# Changing an antibody Fv against Cas2 3

The target is CRISPR-associated endoribonuclease Cas2 3 from Synechocystis sp.

Target sequence: MFLYVIAYDIPDDRRRKKMADLLEGYGQRVQYSVFECTLSKSKFNELQKRLRKIYQSEEDSLRFYPLSGHTLTQVDIWGEPPLTKPPGSVIV

Starting heavy (HC) and light (LC) chains, each numbered sequentially: VH: EVTLKESGPALVKPTQTLTLTCTFSGFSDDSSNAGVGWIRQPPGKALEWLANIWLKGKKYYNPSLKNRLTISKDTSKNQVVLTMTNMDPVDTATYYCARLYFKEFDVWGQGTMVTVSS VL: DIQMTQSPSSLSASVGDRVTITCLASEDITIWLAWYQQKPGKAPKLLIYAIDDLQSGVPSRFSGSGSGTDYTLTISSLQPEDFATYYCQQGKDNTLTFGGGTKVEIK

Predicted complex (target, then binder):
């Protein structure tokens, strides 16, 4: 389980809506084009395959940042929303 | 129907420059996620990726061959050209062009055999 | 550069057998794993992309699985037309790498 920060820049309004709607099923929107998704490796692969079906490689940009438990304790949040609940309730 | 066909010399002398042309049809530079790649296969050996070009212009090269390769396109003629400098007998192979979709090659040409010898 | 180690290099099997071919990537390649079939004297043919998605027209006896660095192609019931060499290919970082190939021989 990782917390994935997923950021995107999608110029087309229809594709941007489709990707955002898809991401809503996997996690929380924290900025206009940024989601935080707590996913197993298998669920992350599933998400990427579904995003790939919408993605246009010459126009769209997506970034996927996996955060380990150690890195989560160093995340600094200014403003709302708070950091999405991390995978596993134990931070070492 | 998507098709690709390789053309170029069957025989090249060592140190010469190889120029291969891929002529394609059934897709264009207006197609999202569309590109052309070049792959070679020495006789009895594995496939080796050489270069990709997206039809909108982004290019990617095999890092071990980057200094020898140039890929370009002329979309008005539906052609992609690969140039490989300083040919050596170890470069003897069948050269394929193929349609690039994302990171995969979903339609391939028949290939062209290039022999490098004196 | 991401290296792909494919095994076995060759195998012999009977018609109807379940055949398994593996690829190991030198780093996590996420979903960017494809499989190709090449028959003697022919160009390769895409079988599977994105780990386990079958290309149009590929029989359902072919399946893919895996994640991270470990990936598998399975032929559930080997047919005479499956006699070929199979290649995996990674596409994670815009520099593509093929595995060394697996030659499948029918008995």
């Amino acid at each position: 389980m990782f917390l994935y920060v997923i950021a995107y820049d999608i110029p087309d309004d229809r594709r941007r809506k489709k990707m955002a709607d898809l991401l809503e099923g996997y996690g929380q929107r924290v900025q206009y084009s940024v989601f935080e998704c707590t996913l197993s490796k298998s669920k992350f692969n599933e998400l990427q395959k579904r995003l790939r079906k919408i993605y246009q490689s010459e126009e769209d940009s997506l970034r996927f940042y996996p955060l380990s438990g150690h890195t989560l304790t160093q995340v600094d949040i200014w403003g709302e929303p708070p950091l999405t609940k991390p995978p596993g309730s134990v931070i070492v | 129907e998507v098709t690709l066909k390789e053309s170029g010399p069957a025989l090249v002398k060592p140190t010469q420059t190889l120029t291969l042309t891929c002529t394609f049809s059934g897709f264009s530079d207006d197609s999202s996620n569309a590109g052309v790649g070049w792959i070679r296969q020495p006789p009895g050996k594995a496939l080796e990726w050489l270069a990709n070009i997206w039809l909108k212009g982004k290019k990617y090269y095999n890092p071990s061959l980057k200094n020898r390769l140039t890929i370009s396109k002329d979309t008005s003629k539906n052609q992609v050209v690969l140039t490989m400098t300083n040919m050596d007998p170890v470069d003897t192979a069948t050269y394929y062009c193929a349609r690039l979709y994302f990171k995969e090659f979903d339609v391939w040409g028949q290939g062209t055999m290039v022999t490098v010898s004196s | 550069d991401i290296q792909m180690t494919q095994s076995p290099s060759s195998l012999s099997a009977s018609v109807g057998d379940r055949v398994t071919i593996t690829c190991l990537a030198s780093e996590d390649i996420t979903i960017w794993l494809a499989w190709y079939q090449q028959k003697p004297g022919k160009a390769p043919k895409l079988l599977i992309y994105a780990i386990d998605d079958l290309q149009s027209g590929v029989p359902s006896r072919f399946s893919g699985s895996g994640s991270g660095t470990d990936y598998t192609l399975t032929i559930s019931s080997l047919q005479p037309e499956d006699f070929a060499t199979y290649y995996c290919q990674q596409g994670k970082d815009n520099t593509l790498t093929f595995g060394g190939g697996t030659k499948v021989e029918i008995k």

All structures and outcomes here are predictions from a structural model, plausible but untested by experiment.

## Step 1: HC L55R/F102L

Q: What comes of HC L55R/F102L, in CDR-H2 and CDR-H3?

A: The pair comes out far ahead of the start in the prediction and becomes the reference, the design to build on. HC Leu55 only grazes target Glu58, whereas Arg55 makes a backbone hydrogen bond with it. HC Leu102 rests against target Arg52 and Tyr55 as phenylalanine does, with less bulk. Either change could be responsible.

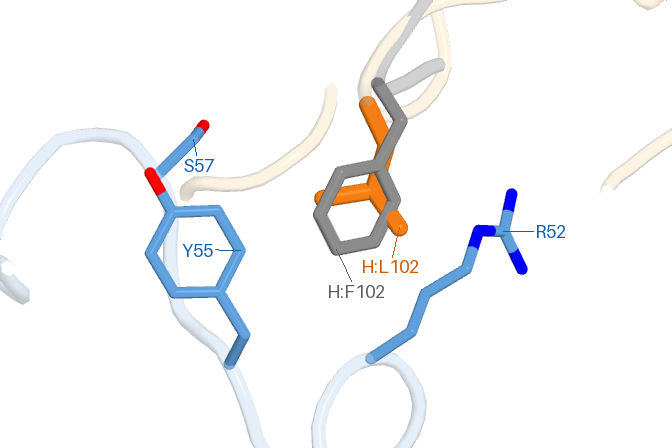
HC F102L beside target Arg52, Tyr55 and Ser57, with the old side chain gray, the new one orange and target residues blue. Throughout, dashed lines are the polar contacts of just the one model drawn; the text counts only contacts that most of the models share.

## Step 2: HC S31G/S32H and LC I31Y/A50D

Q: How does the design fare with HC S31G/S32H and LC I31Y/A50D?

A: It comes out far behind in the prediction, with no reliable placement on the target. In the reference, HC Ser32 hydrogen-bonds to target Gln56, which HC Ser31 brushes. LC Ile31 lies against target helix residues Asn45, Gln48, Lys49 and Arg52, and LC Ala50 also meets that lysine. Larger side chains may crowd this patch.

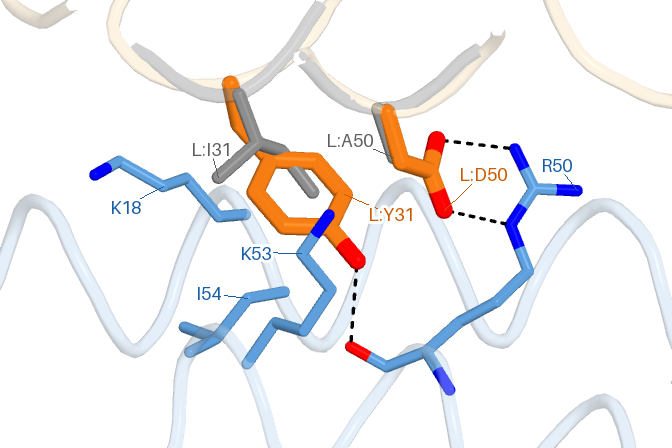
LC I31Y/A50D with target Lys18, Arg50, Lys53 and Ile54, the old binder overlaid on the new pose.

## Step 3: HC L102F and LC I51L/D93Q/N94D

Q: What happens when HC L102F joins LC I51L/D93Q/N94D?

A: This variant comes out behind in the prediction. HC Phe102 keeps leucine's partners, target Arg52 and Tyr55. LC residue 51 still only skims target Asn45, and LC residues 93 and 94 have no lasting contact. These unchanged contacts do not explain the result.

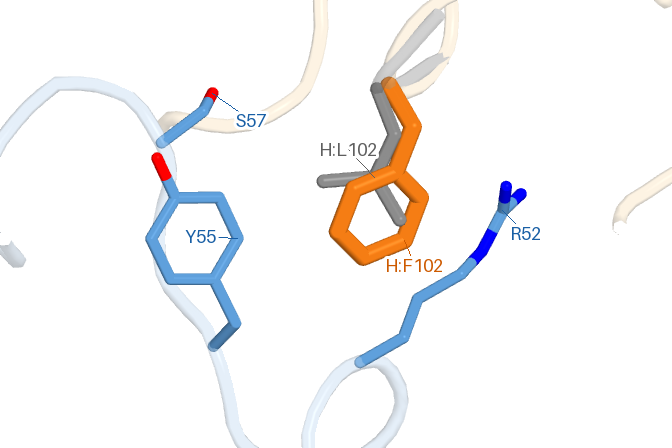
HC L102F beside target Arg52, Tyr55 and Ser57.

## Step 4: HC L102F and LC D93Q

Q: What about just HC L102F and LC D93Q?

A: In the prediction, they too come out behind. LC residue 93 stays off the target, while HC Phe102 meets target Arg52 and Tyr55, and LC Tyr49 loses that arginine. Flexible leucine may fit here better than a rigid ring, although the two changes are not separated.

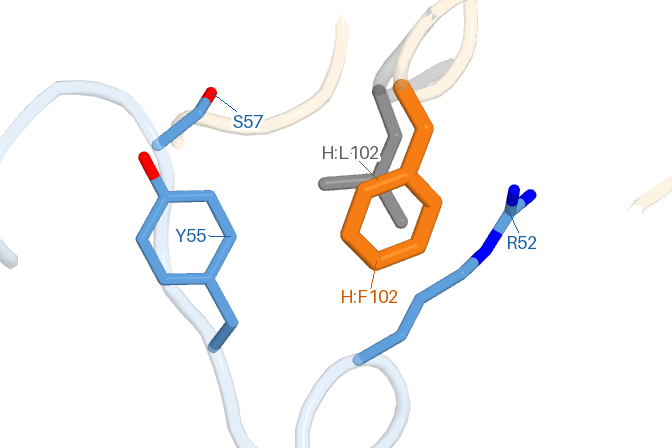
HC L102F with target Arg52, Tyr55 and Ser57.

## Step 5: HC L100T/L102F/K103Y and LC N94D

Q: Where do the CDR3 changes HC L100T/L102F/K103Y and LC N94D lead?

A: The prediction puts them behind the reference. Of these positions, only HC 102 steadily touches the target, again at Arg52 and Tyr55. Elsewhere, HC Arg55 and Lys56 gain salt bridges to target Glu58, while HC Trp54 and Asn33 lose packing on the target loop. Extra charge pairs do not guarantee a gain.

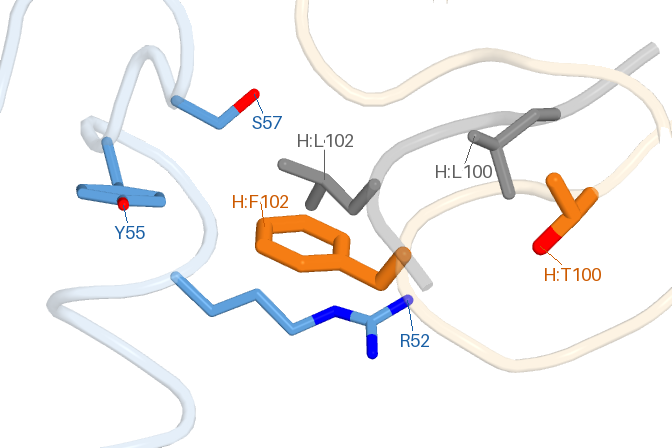
HC L100T/L102F with target Arg52, Tyr55 and Ser57.

## Step 6: HC W54F and LC D93S

Q: What follows from HC W54F in CDR-H2 with LC D93S in CDR-L3?

A: The design comes out ahead in the prediction and is the new reference. HC Trp54 covers target Ser57 and Glu58, while Phe54 touches only the glutamate. HC Gly57 and Lys58 gain backbone hydrogen bonds with that glutamate, suggesting that a smaller ring lets the loops settle together. LC Ser93 makes no steady contact but could contribute indirectly.

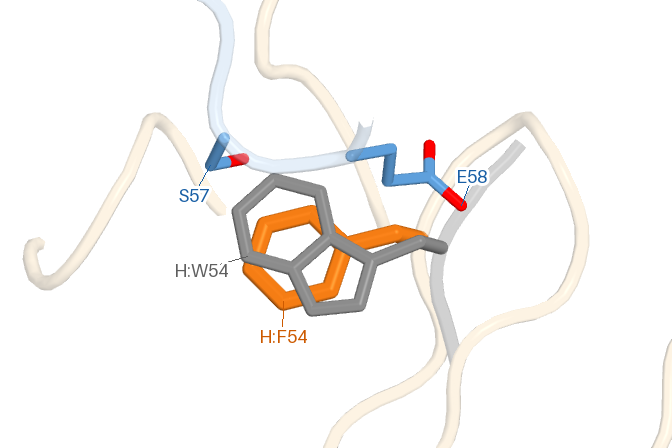
HC W54F beside target Ser57 and Glu58.

## Step 7: LC I51L/N94Y

Q: How does LC I51L/N94Y compare with the reference?

A: It comes out about level in the prediction and is not kept. LC Tyr94 reaches target Tyr55 with a hydrogen bond that the shorter asparagine lacks, and LC Leu51 still just brushes target Asn45. Lost LC packing on target Lys41, Lys49 and Arg52 may offset the new bond.

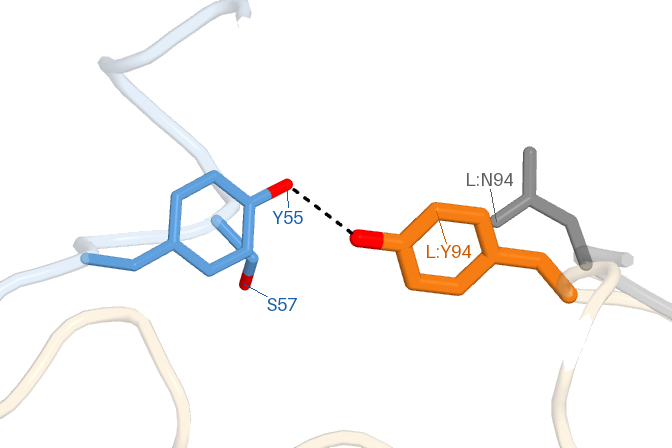
LC N94Y beside target Tyr55 and Ser57.

## Step 8: HC S31T/L100V and LC I29V/T95P

Q: What is the effect of HC S31T/L100V with LC I29V/T95P?

A: Together they come out ahead in the prediction, and all four enter the reference. None of the new residues holds a steady target contact. Elsewhere, HC Arg55 gains a backbone hydrogen bond with target Glu58, and LC Ser67 leaves target Lys41. The contacts offer no clear explanation, though proline and beta-branched residues may help shape the loops.

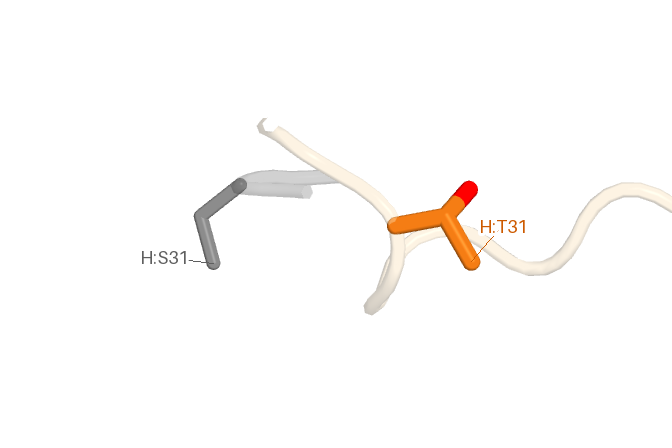
HC S31T, the old binder overlaid on the new pose, with no target residue near enough to draw.

## Step 9: HC D30S/K56R/L102F and LC W32Q

Q: How do HC D30S/K56R/L102F and LC W32Q perform?

A: They come out behind in the prediction. HC Arg56 preserves lysine's contacts with target Glu58 and Glu59, HC Phe102 keeps leucine's partners, and HC residue 30 remains unengaged. LC Gln32 loses tryptophan's packing on target Arg52. Aromatic rings suit arginine's flat charged group, so that loss is a plausible cost, as is the return of HC Phe102.

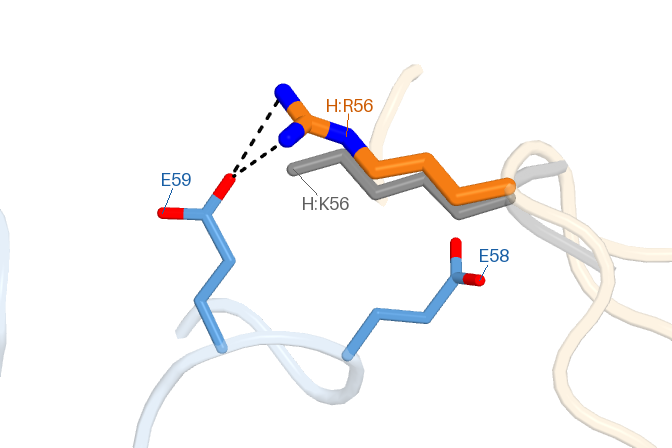
HC K56R beside target Glu58 and Glu59.

## Step 10: HC K56N/E104W

Q: What does HC K56N/E104W do, in CDR-H2 and CDR-H3?

A: It leaves the design far behind in the prediction. Salt bridges vanish between HC Lys56 and target Glu59 and between HC Glu104 and target Arg52. HC Asn56 merely rests on target Glu58, and HC Trp104 finds no steady partner. The original charge pairs probably matter, despite new bridges forming elsewhere.

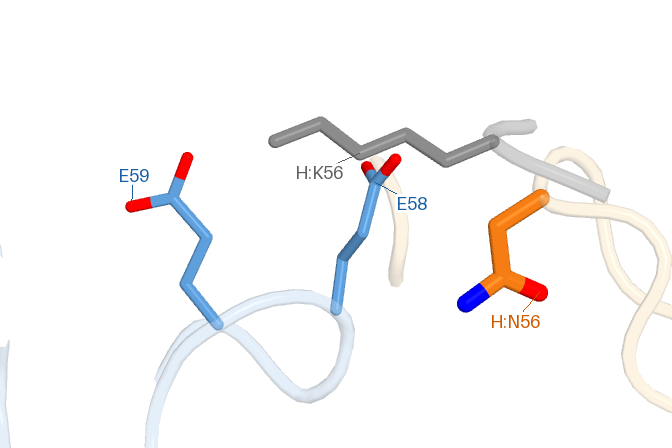
HC K56N beside target Glu58 and Glu59.

## Step 11: HC N33F/K56R and LC I31T/W32D

Q: Where does HC N33F/K56R with LC I31T/W32D land?

A: It comes out far behind in the prediction, and its pose is uncertain. Phenylalanine's side chain cannot supply the hydrogen bonds that HC Asn33 makes with target Tyr55 and Ser57. Both LC changes remove nonpolar surface used against the target helix, while HC Arg56 retains a positive charge. No single cause can be identified.

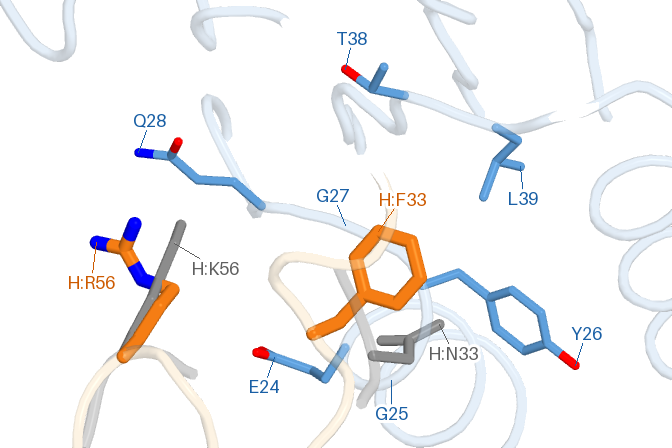
HC N33F/K56R with target Glu24 through Gln28, Thr38 and Leu39, the old binder overlaid on the new pose.

## Step 12: HC F54W and LC W32Q

Q: What results from pairing HC F54W with LC W32Q?

A: In the prediction, the pair comes out far behind. HC Trp54 regains target Ser57. LC Gln32 hydrogen-bonds to target Arg52, but packing on that arginine by LC Trp32, Ile31 and Tyr49 is gone. A polar bond seems a poor substitute for the ring, and the bulkier HC Trp54 may add to the cost.

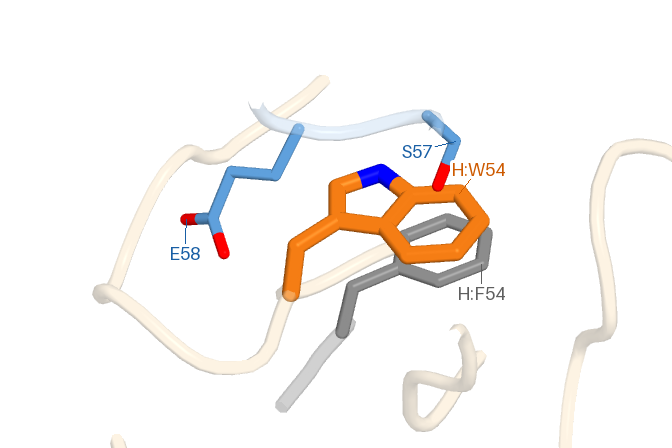
HC F54W beside target Ser57 and Glu58.

## Step 13: HC N33T/G57N

Q: How does HC N33T/G57N fare, in CDR-H1 and CDR-H2?

A: It comes out behind in the prediction. HC Thr33 still touches target Gln56 but lacks asparagine's hydrogen bonds to target Tyr55 and Ser57, perhaps for want of reach. HC Asn57 and neighboring Lys58 lose their backbone bonds with target Glu58, so glycine's flexibility may matter too.

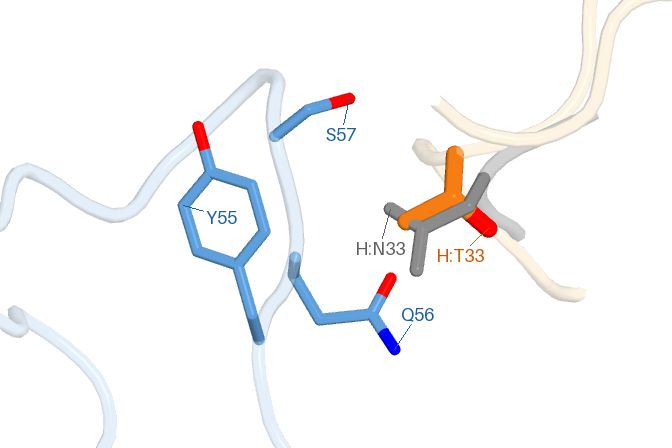
HC N33T beside target Tyr55, Gln56 and Ser57.

## Step 14: HC A34V/K56L and LC I51L/K92L

Q: What happens with HC A34V/K56L and LC I51L/K92L?

A: The prediction places this set behind the reference. HC Leu56 keeps lysine's contacts with target Glu58 but, being uncharged, forfeits the salt bridge to target Glu59. The other changed positions have little or no contact, making that lost charge a likely contributor.

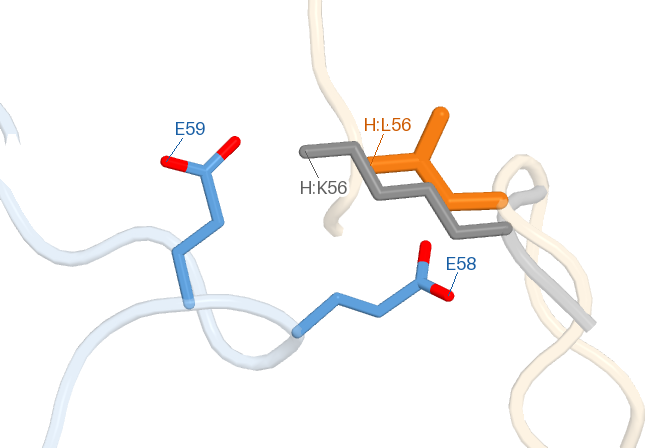
HC K56L beside target Glu58 and Glu59.

## Step 15: LC W32N/D53E

Q: What comes of LC W32N/D53E, in CDR-L1 and CDR-L2?

A: The variant comes out behind in the prediction. LC Glu53 maintains aspartate's salt bridge to target Lys49, whereas LC Asn32 gives up tryptophan's contact with target Arg52. HC Tyr101 now meets that arginine, apparently without making up for the missing ring.

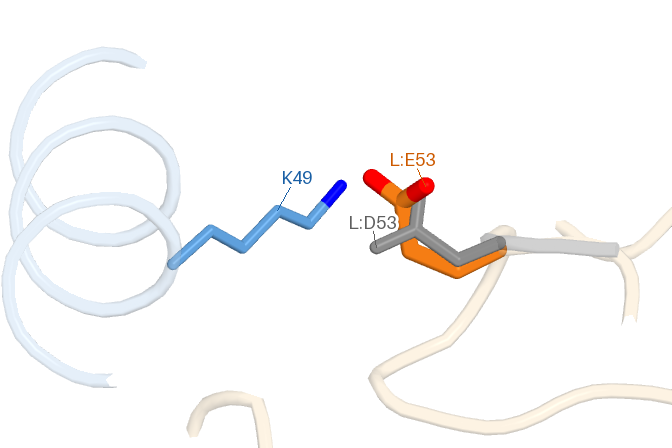
LC D53E beside target Lys49.

## Step 16: HC N33L/R55K/K56N and LC Y49E

Q: How does HC N33L/R55K/K56N do alongside the framework change LC Y49E?

A: It comes out far behind in the prediction, without a dependable pose. The HC changes remove Asn33's hydrogen-bonding amide and Lys56's charge, both used on the target loop, while position 55 stays basic. LC Glu49 replaces a ring that leans on target Arg52. Disturbing both patches at once may be too much.

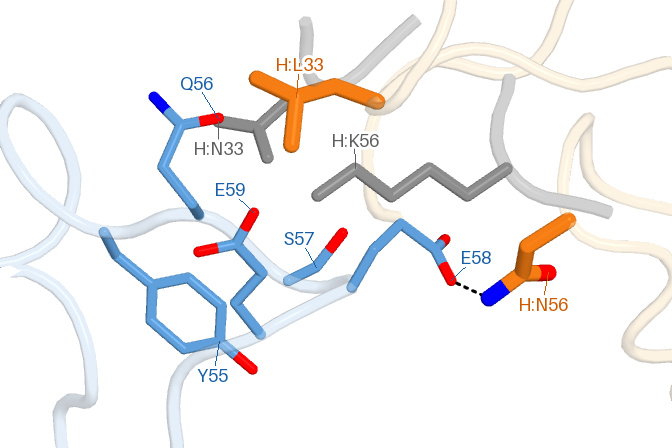
HC N33L/K56N with target Tyr55 through Glu59.

## Step 17: HC K103T and LC I51L

Q: What is the outcome of HC K103T with LC I51L?

A: The prediction has it roughly even, so the reference stays. HC residue 103 has no steady contact either way, and LC residue 51 still skims target Asn45. LC Ile31 and Tyr49 leave target Arg52 as LC Ala50 picks it up, suggesting that some packing there can rearrange at little cost.

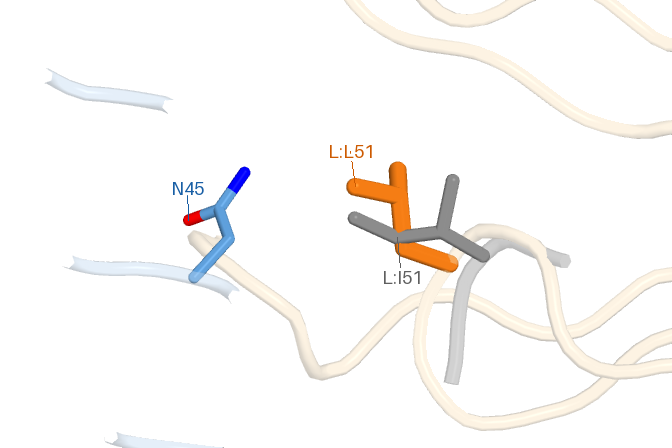
LC I51L beside target Asn45.

## Step 18: HC S32P/L102F

Q: Where does HC S32P/L102F leave the design?

A: It comes out behind in the prediction. HC Ser32's hydrogen bond to target Gln56 becomes simple packing with proline, which has no donor. HC Phe102 adds target Ser57 to leucine's contacts, yet every set restoring this phenylalanine has trailed. Both changes may contribute.

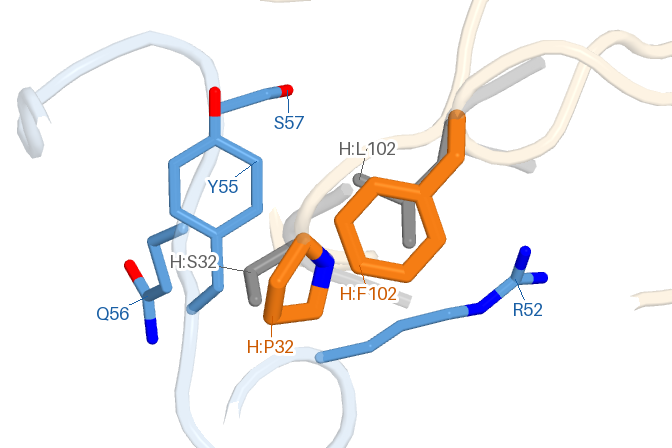
HC S32P/L102F with target Arg52, Tyr55, Gln56 and Ser57.

## The resulting design

The overall best is the step 8 design, which comes out far ahead of the start in the prediction and has a confidently modelled interface. It carries HC S31T/W54F/L55R/L100V/F102L and LC I29V/D93S/T95P.

Final sequence: VH: EVTLKESGPALVKPTQTLTLTCTFSGFSDDTSNAGVGWIRQPPGKALEWLANIFRKGKKYYNPSLKNRLTISKDTSKNQVVLTMTNMDPVDTATYYCARVYLKEFDVWGQGTMVTVSS VL: DIQMTQSPSSLSASVGDRVTITCLASEDVTIWLAWYQQKPGKAPKLLIYAIDDLQSGVPSRFSGSGSGTDYTLTISSLQPEDFATYYCQQGKSNPLTFGGGTKVEIK

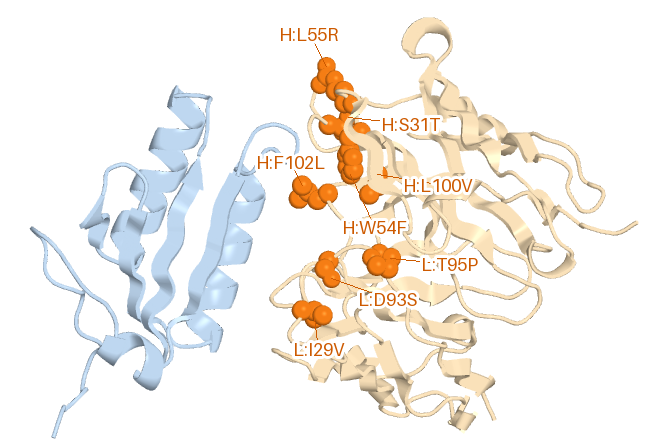
The whole final complex, with the target pale blue, the binder pale orange and side chains that differ from the start as orange spheres.

## What this target wants from a binder

Along the target loop from Tyr55 to Glu59, the predictions favor hydrogen-bonding side chains at HC Ser32 and Asn33, and a positive charge at HC 56 facing target Glu59. HC Phe54, Arg55 and Gly57 belong to the preferred CDR-H2, which holds target Glu58 through packing and backbone hydrogen bonds.

On the target helix, they favor surrounding target Arg52 with aliphatic HC Leu102 and LC Ile31, aromatic LC Trp32 and Tyr49, and acidic HC Glu104. LC Asp52 and Asp53 pair with target Lys49, and LC Asp28 with target Lys41.

The predictions argue against phenylalanine at HC 102, smaller polar residues at LC 32, neutral residues at HC 56 and replacing HC Asn33. Because every step combines changes, these preferences are inferred from recurring patterns.